The target is the OmpA-like domain of BMEII0036, a putative outer membrane lipoprotein of the Brucella melitensis type IV secretion system: WPARPPKQTVNVYFPQDVTVFRPTSAQINQLHTLLWPVPKHINVRGLTDNSCPPPGDTQVARVRALAIYNWLINQGVPASRITISYAPVKDYASNAPLSPGRVLNRRVDIEILRK

The starting binder is a 122-residue nanobody: EVQLVESGGGLVQPGGSLRLSCAASGFTLSRFFTAWYRQAPGKGRELVAGIFGDSFTLYADSVKGRFTISRDNAKNTLYLQMNSLRPEDTAVYYCAAIPFRDTLSMVNPDYWGQGTLVTVSS

Structure prediction before any mutation:
């Protein structure tokens, strides 16, 4: 009524090898809208380029997800409502032959569950 | 065989400093998300500070700017430098470790030390 969708995902992109989360004003406004009232659960999912990534890519993906988690905690989200993960992206953002696909997978997906 | 042993707790006056140590055996600290938690009397355990990889740290807002987490990989030891201590910092402090997995939950670490008591009292 109009109830918010039961599941919404915010994609946060990072430059190559950057793990610091520095949201823009627009991203902050978007996230604050989604975080109030506090969601039932939030999945913070760091992505990698493929299903069997090199260890370095796995580490970067984990650190990015942790940076987003830390930001969410500082916004007042209870830790018990957040799960941190990393995984190969089943739905790679593109099959682009040039590293645009890798750029699109340099991200954290913030999956907000309201039910 | 996995062990985390805390030390360095004690009684200190408000405004004072303490350095906690956590010696790890049976695993390599740098491969884990490692953290300090604390539990005040009658309260649940709360995350105080965590460290992961070469450069990632996080802190609870209540300790930010006063506490510093660090790790000495050669000694396989985690540290918490606590400055400007306040009575509300009184708690049992625990070292904890969470292995790499597909998921990571900060509320339920896999490995814990025995705890070391910090009392801040005038």
């Amino acid at each position: 009524w109009p109830a918010r969708p039961p599941k919404q995902t915010v994609n946060v992109y990072f430059p190559q090898d950057v793990t610091v989360f520095r949201p823009t004003s627009a991203q902050i406004n978007q996230l604050h809208t989604l975080l109030w009232p506090v969601p039932k659960h939030i999945n913070v999912r760091g992505l990698t380029d493929n299903s069997c990534p090199p260890p370095g890519d796995t580490q970067v993906a984990r650190v990015r997800a942790l940076a987003i988690y830390n930001w969410l905690i500082n916004q007042g989200v209870p830790a018990s409502r957040i799960t941190i993960s990393y995984a190969p992206v089943k739905d790679y953002a593109s099959n682009a032959p040039l590293s645009p696909g890798r750029v699109l997978n340099r991200r954290v997906d913030i999956e907000i569950l309201r039910k | 065989e996995v062990q985390l042993v805390e030390s360095g707790g004690g009684l200190v006056q408000p405004g004072g400093s303490l350095r906690l140590s956590c010696a790890a055996s049976g695993f390599t600290l740098s491969r884990f998300f490692t953290a300090w938690y604390r539990q005040a009397p009658g309260k649940g355990r709360e995350l105080v500070a965590g460290i992961f990889g070469d450069s990632f740290t996080l802190y609870a807002d209540s300790v930010k700017g006063r506490f510093t987490i660090s790790r000495d990989n050669a000694k396989n030891t985690l540290y918490l430098q606590m400055n400007s201590l306040r009575p509300e910092d009184t708690a049992v402090y625990y070292c904890a470790a969470i292995p790499f997995r597909d998921t990571l939950s900060m509320v339920n670490p896999d490995y814990w030390g025995q705890g070391t008591l910090v009392t801040v009292s005038s």

The site combines a helical face of the target, including Arg62, Val63, Leu66 and Tyr69, with a strand running from Ile82 to Tyr86 and the loop just before it. The binder lays Phe33 of CDR1 and Phe52, Phe56 and Leu58 of CDR2 against the helix, while CDR3 touches the helix and pairs with the strand through backbone hydrogen bonds. Numbering is sequential along each chain and follows no antibody scheme. Every structure here, and every gain, loss or tie, is a computational estimate rather than a measurement.

The first mutant changes the binder's CDR3: Phe100 to Met, Asp102 to Glu and Ser105 to Arg. Once these replacements are made, the binder is predicted to grip the target more tightly than the starting design does. Met100 rests on target Arg62 as Phe did and adds a backbone hydrogen bond to it, while Glu102 keeps the backbone pairing with target Tyr86. Where Ser105 had no lasting contact, Arg105 lies against target Thr83 and bonds to the backbone of target Ser80. Framework Asp61 also gains hydrogen bonding to target Asn74. The credit cannot be divided from this mutant alone, and all three replacements pass into the incumbent, meaning the best design so far.

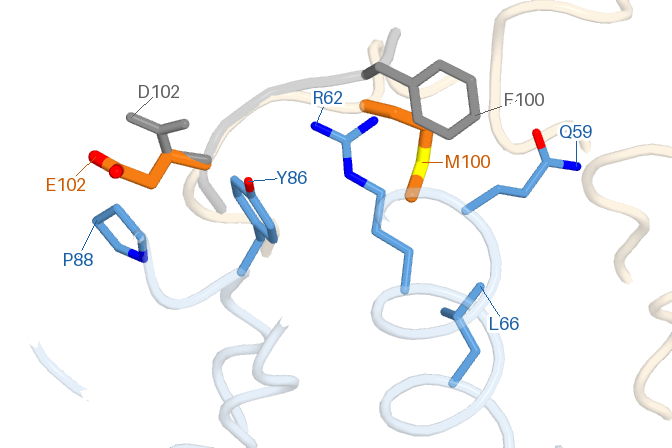
Phe100 to Met and Asp102 to Glu near target Arg62, Leu66 and Tyr86, with old side chains gray, new ones orange and target residues blue. Here and below, any dashes link polar atoms that lie close in one sampled model; the text counts only contacts that most of the models share.

The form combining Phe56 to Tyr, Arg105 to Gln and Met106 to Trp is predicted to perform far worse than the incumbent. It cannot be placed reliably on the target, so there are no new contacts to interpret. Trp may be too bulky where Met106 sat against target Tyr69 and Ile84, but any of the three could contribute.

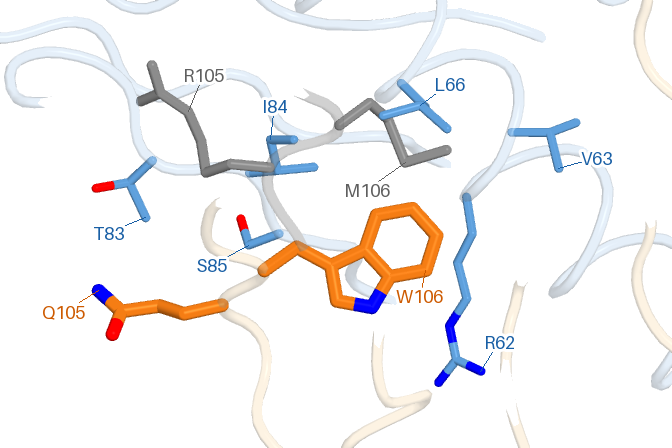
Met106 to Trp and Arg105 to Gln near target Arg62, Leu66 and Ile84, with the old binder overlaid on the new pose.

With Gly53 to Leu, Phe56 to Tyr and Leu104 to Ile, computed binding is far weaker than the incumbent's. Again no trustworthy arrangement emerges. Gly53 in CDR2 only grazed target Gln59, and a leucine could crowd that spot or reshape the loop, though its effect is not isolated.

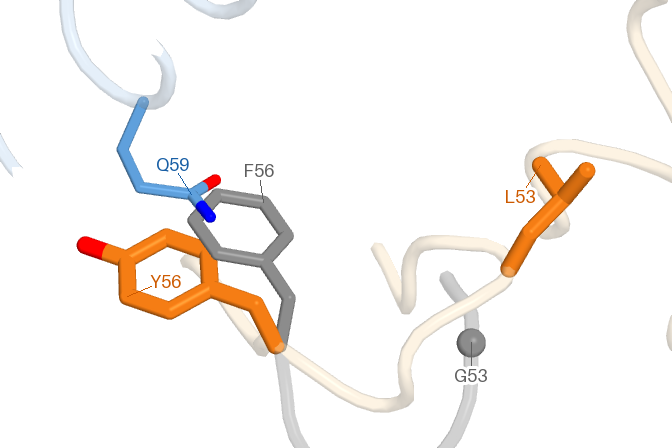
Phe56 to Tyr and Gly53 to Leu with target Gln59, the old binder overlaid on the new pose.

Once Phe52 to Tyr, Met100 to Trp and Arg105 to Ser are made, the binder is expected to hold the target more loosely than the incumbent does. Tyr52 stays on the helix but loses target Gln59. Trp100 touches target Thr58 and Arg62 without Met's backbone hydrogen bond, and Ser105 gives up target Ser80 and Thr83. Neighbouring CDR3 residues pick up contacts, apparently without making up the difference.

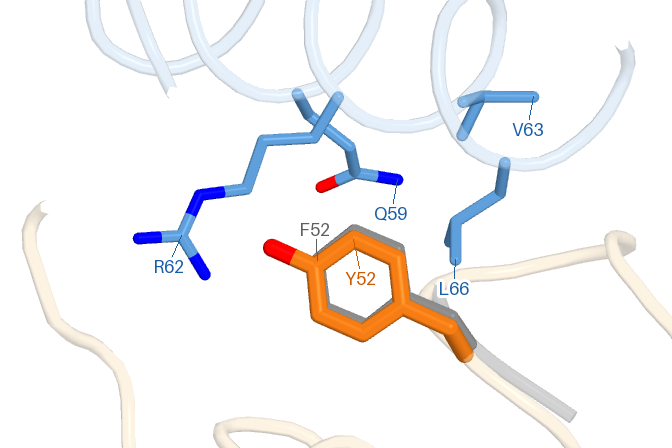
Phe52 to Tyr beside target Gln59, Arg62, Val63 and Leu66.

Phe56 to Tyr on its own is predicted to perform on a par with the incumbent. The ring still covers target Val63, Leu66 and Ala67, and its new hydroxyl bonds to the backbone of that alanine, perhaps only repaying the cost of taking a polar group out of water. Phe56 stays, but the tie suggests that the two earlier mutants containing Tyr56 suffered from their other replacements or from the combinations.

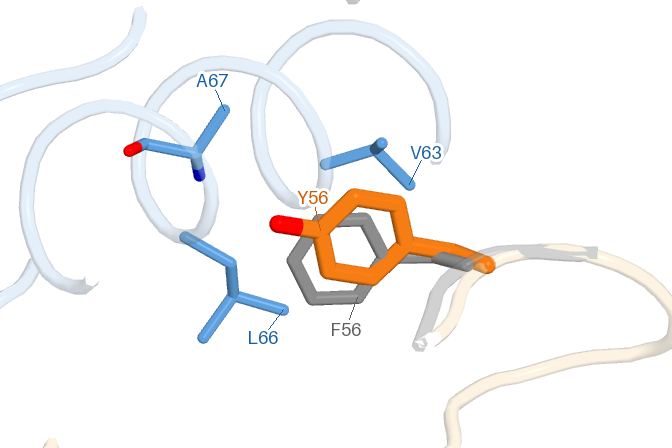
Phe56 to Tyr beside target Val63, Leu66 and Ala67.

For Thr103 to Arg in CDR3, modelled binding is level with the incumbent's. Either residue merely brushes target Thr83, Ile84 and Ser85, so the added length and charge seem to find no partner. Thr103 is retained.

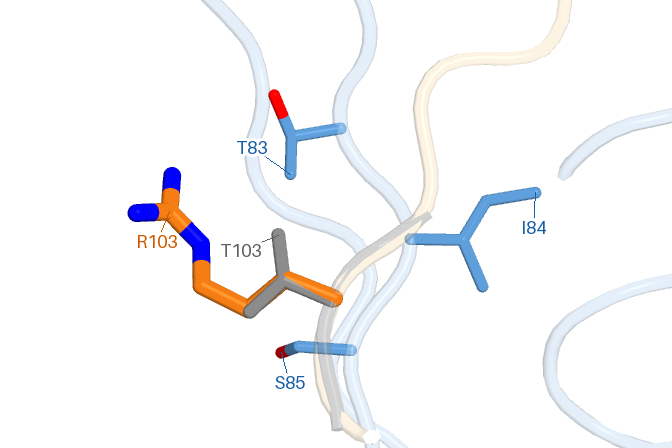
Thr103 to Arg beside target Thr83, Ile84 and Ser85.

Change Leu104 to Val, and the predicted grip is slightly tighter than the incumbent's. The backbone pairing with target Ile84 persists, and the binder's Met100 and Met106 now both reach target Leu66. Beta-branched residues favor an extended backbone, so valine may steady this part of CDR3 along the target strand. This mutant becomes the incumbent.

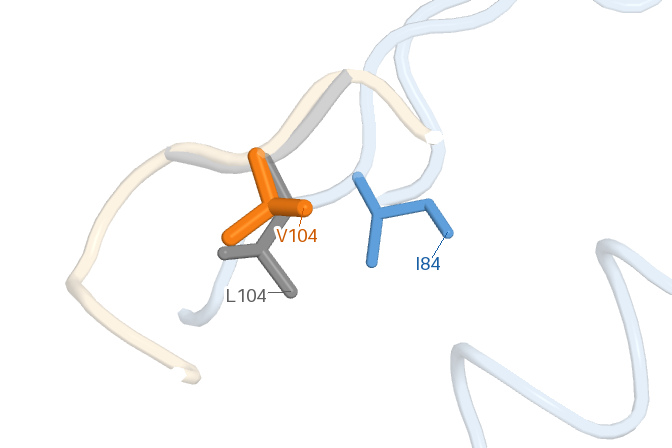
Leu104 to Val beside target Ile84.

The Ile98 to Gln form is computed to do about as well as the incumbent. Neither side chain at this CDR3 position engages the target steadily, which probably explains why the polarity matters little, despite some shuffling of CDR2 contacts. Ile98 stays.

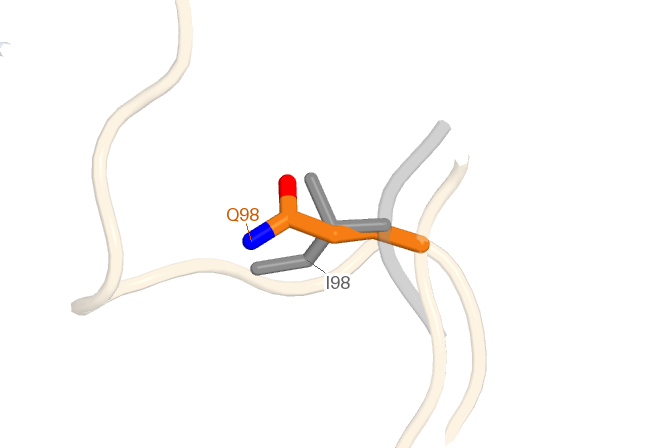
Ile98 to Gln, with no target residue near enough to draw.

Reverting Met100 to Phe gives weaker predicted binding than the incumbent's. Phe still lies against target Arg62 and Leu66, but the backbone hydrogen bond to that arginine disappears, as does its contact with the binder's Phe52. The binder's Glu102 also ends up near the like charge of target Asp91. A flexible methionine plausibly lets the backbone settle where a rigid ring does not, and Met100 is kept.

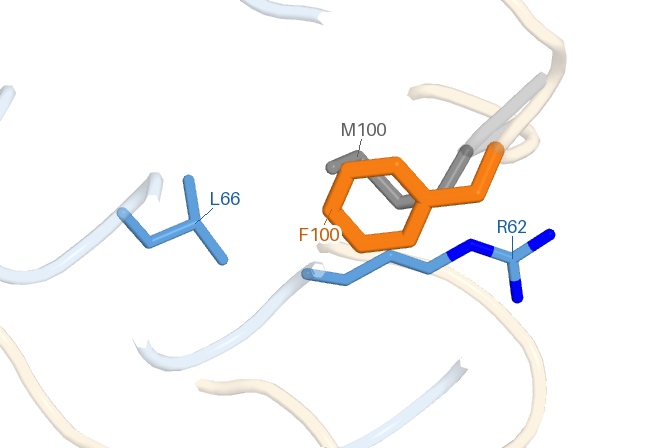
Met100 to Phe beside target Arg62 and Leu66.

After Tyr59 to His in CDR2, the binder is expected to hold on about as tightly as the incumbent. Both rings only skim target Asn70 and Asn74, so there seems to be little side-chain packing to lose. The binder keeps Tyr59.

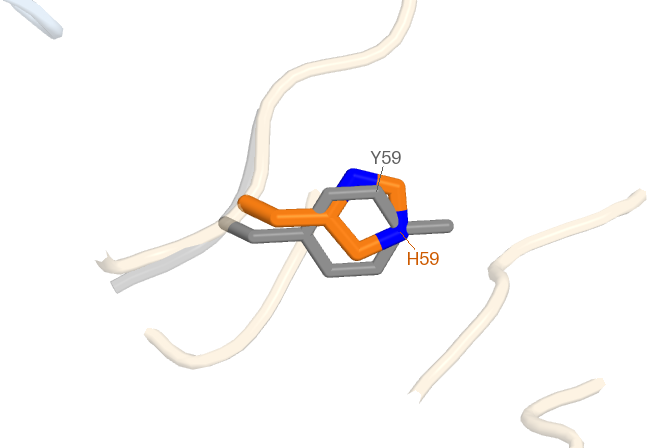
Tyr59 to His, with no target residue within drawing range.

The Arg105 to Ser form performs worse than the incumbent in the prediction. Serine hardly reaches target Ile82 and loses both the bond to target Ser80 and the packing on target Thr83. Farther off, the binder's Phe52 loses part of its helix contact and Met100 its bond to target Arg62. A longer side chain here appears to help seat the whole loop, so Arg105 remains.

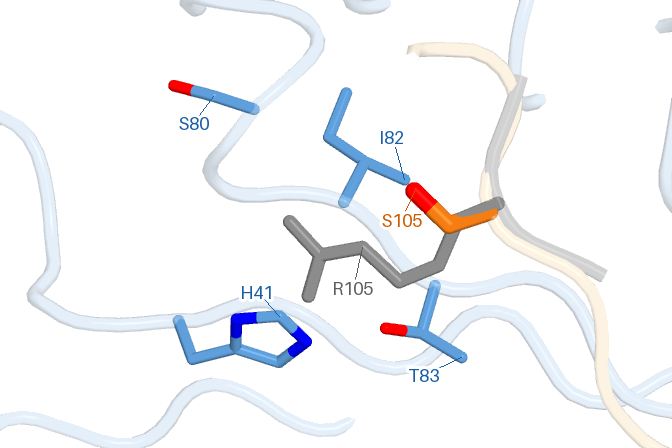
Arg105 to Ser among target His41, Ser80, Ile82 and Thr83.

For Met100 to Arg, computed binding is far weaker than the incumbent's. No dependable pose is found, so contacts cannot explain it. A reasonable guess is repulsion, since a positive charge replaces a neutral side chain that lay against target Arg62.

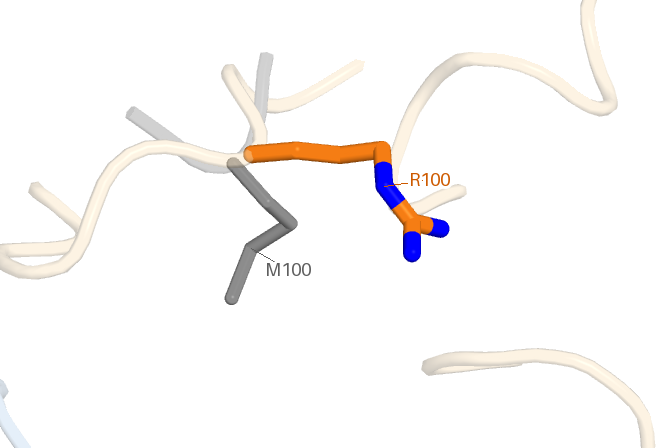
Met100 to Arg, with the old binder overlaid on the new pose and no target residue near enough to draw.

Once Met106 to Asn is made, the predicted grip is about as tight as the incumbent's. Met106 touched target Leu66, Tyr69 and Ile84, whereas Asn has no stable contact and the binder sits differently. The contacts do not account for the tie, and the changed pose makes it poor evidence that methionine is dispensable in the original one. Met106 is kept.

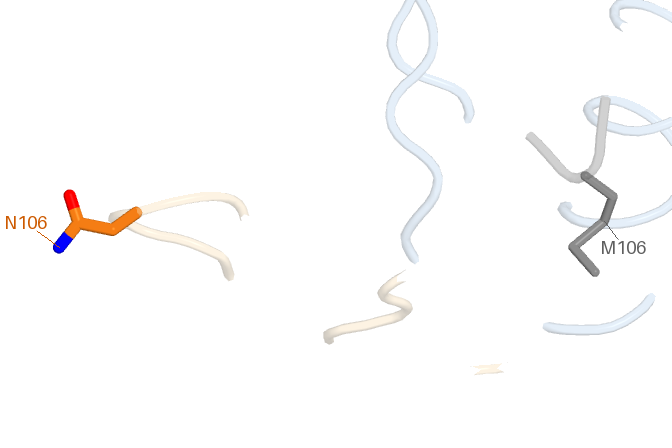
Met106 to Asn, with the old binder superposed on the new pose and no target residue in drawing range.

Arg105 to Gln alone is modelled as performing on a par with the incumbent. Glutamine keeps the packing on target Thr83 and hydrogen bonds to that residue in place of target Ser80. Taken with the serine result, this suggests that reach and hydrogen bonding matter more here than positive charge. The incumbent keeps Arg105.

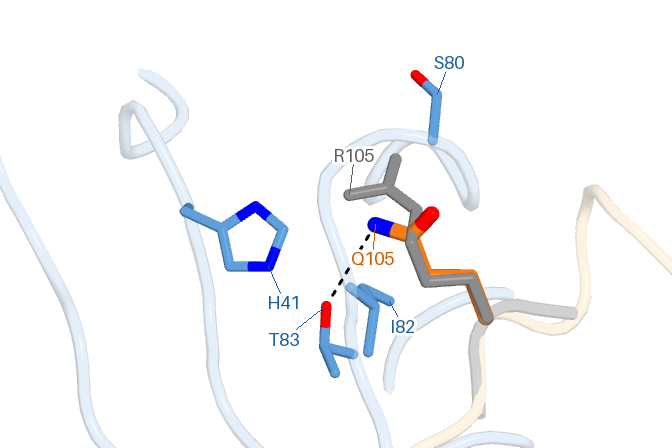
Arg105 to Gln among target His41, Ser80, Ile82 and Thr83.

With Val104 to Ile, predicted binding is slightly stronger than the incumbent's. Isoleucine preserves the backbone pairing with target Ile84 and also packs against it, although the binder's Met100 and Met106 let go of target Leu66. It may combine valine's strand preference with a little more nonpolar reach. Ile104 is carried forward in the new incumbent.

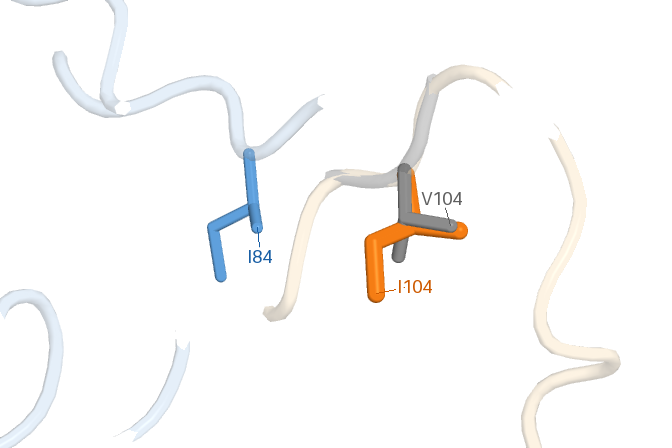
Val104 to Ile beside target Ile84.

Revert Glu102 to Asp, and the binder is expected to grip about as firmly as the incumbent. Both residues pair with target Tyr86 through the backbone, which need not depend on side-chain length. Hydrogen bonds to target Asn74 are lost while packing on target Tyr69 and Tyr86 is gained. Glu102 stays, though it probably contributed little to the first mutant's gain.

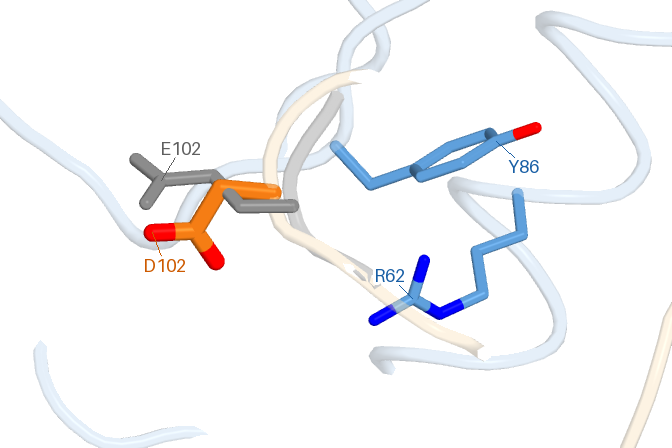
Glu102 to Asp beside target Arg62 and Tyr86.

The Asn108 to Glu form is predicted to match the incumbent. This CDR3 position has no persistent target contact with either residue, and the packing gained and lost elsewhere seems to even out. Asn108 is retained.

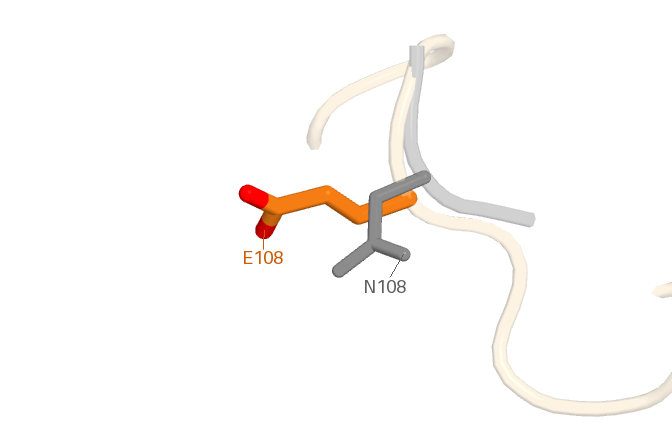
Asn108 to Glu, with no target residue close enough to show.

For the mutant joining Met100 to Phe, Arg101 to Gly and Met106 to Leu, modelled binding is far weaker than the incumbent's. Its placement is too uncertain to read. Phe100 was already unfavorable alone, while glycine may loosen CDR3 and leucine may fit target Tyr69 and Ile84 less well, but their shares are unknown.

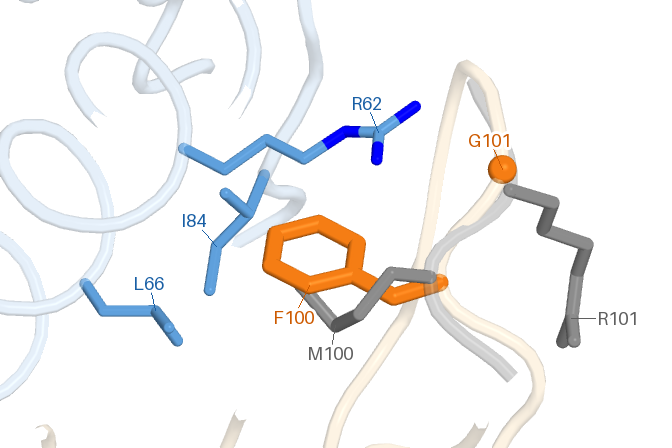
Met100 to Phe and Arg101 to Gly near target Arg62, Leu66 and Ile84.

Once Ile104 to Lys is made, the binder is predicted to grip far more loosely than the incumbent does. The pose changes, the pairing and packing with target Ile84 vanish, and lysine only grazes target Asp91. A charged side chain is probably hard to accommodate where Leu, Val and Ile all supported the strand pairing.

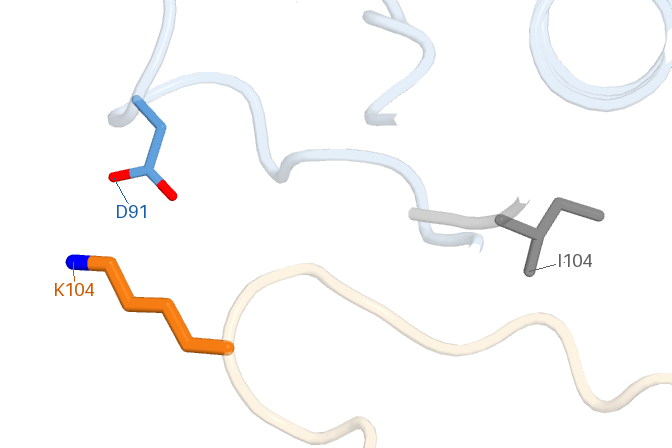
Ile104 to Lys with target Asp91, the old binder overlaid on the new pose.

The best design of the series carries Phe100 to Met, Asp102 to Glu, Leu104 to Ile and Ser105 to Arg. Its predicted binding is far better than the starting design's, and its interface is modelled with moderate confidence.

Its sequence is: EVQLVESGGGLVQPGGSLRLSCAASGFTLSRFFTAWYRQAPGKGRELVAGIFGDSFTLYADSVKGRFTISRDNAKNTLYLQMNSLRPEDTAVYYCAAIPMRETIRMVNPDYWGQGTLVTVSS

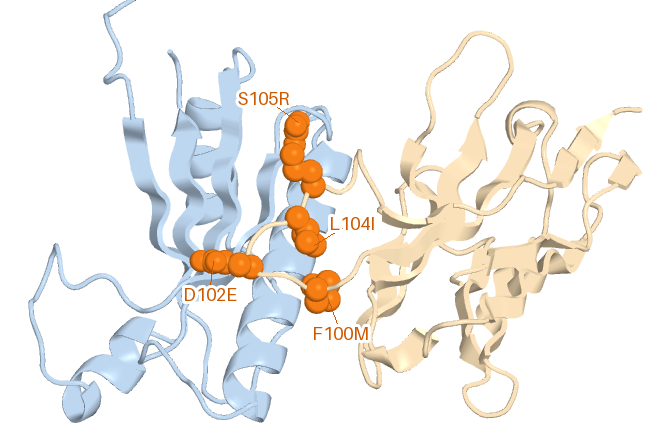
The whole final complex, with the target pale blue, the binder pale orange and side chains that differ from the start as orange spheres.

Against this target, the predictions favor a binder that covers the helix with nonpolar side chains and pairs its CDR3 backbone with the strand. The binder's Phe33, Phe52 and Phe56 supply aromatic cover around target Val63 and Leu66, with Tyr tolerated at 56, while its Leu58, Tyr59 and Asp61 extend the contact to target Asn70 and Asn74. Binder positions 102 and 104 pair with target Tyr86 and Ile84. The binder's Met106 bridges helix and strand, though its necessity is unsettled, and its Val107 rests on target Ala79 and Ser80.

The clearest computed preferences are for flexible, neutral Met at binder position 100, a beta-branched hydrophobic residue at 104, with Ile slightly ahead of Val, and a long hydrogen-bonding side chain such as Arg or Gln at 105. Either acid serves at 102, and the replacements tried at 59, 98, 103 and 108 make little difference. The predictions argue against an aromatic ring or a positive charge at 100, Lys at 104, and a side chain as short as Ser at 105.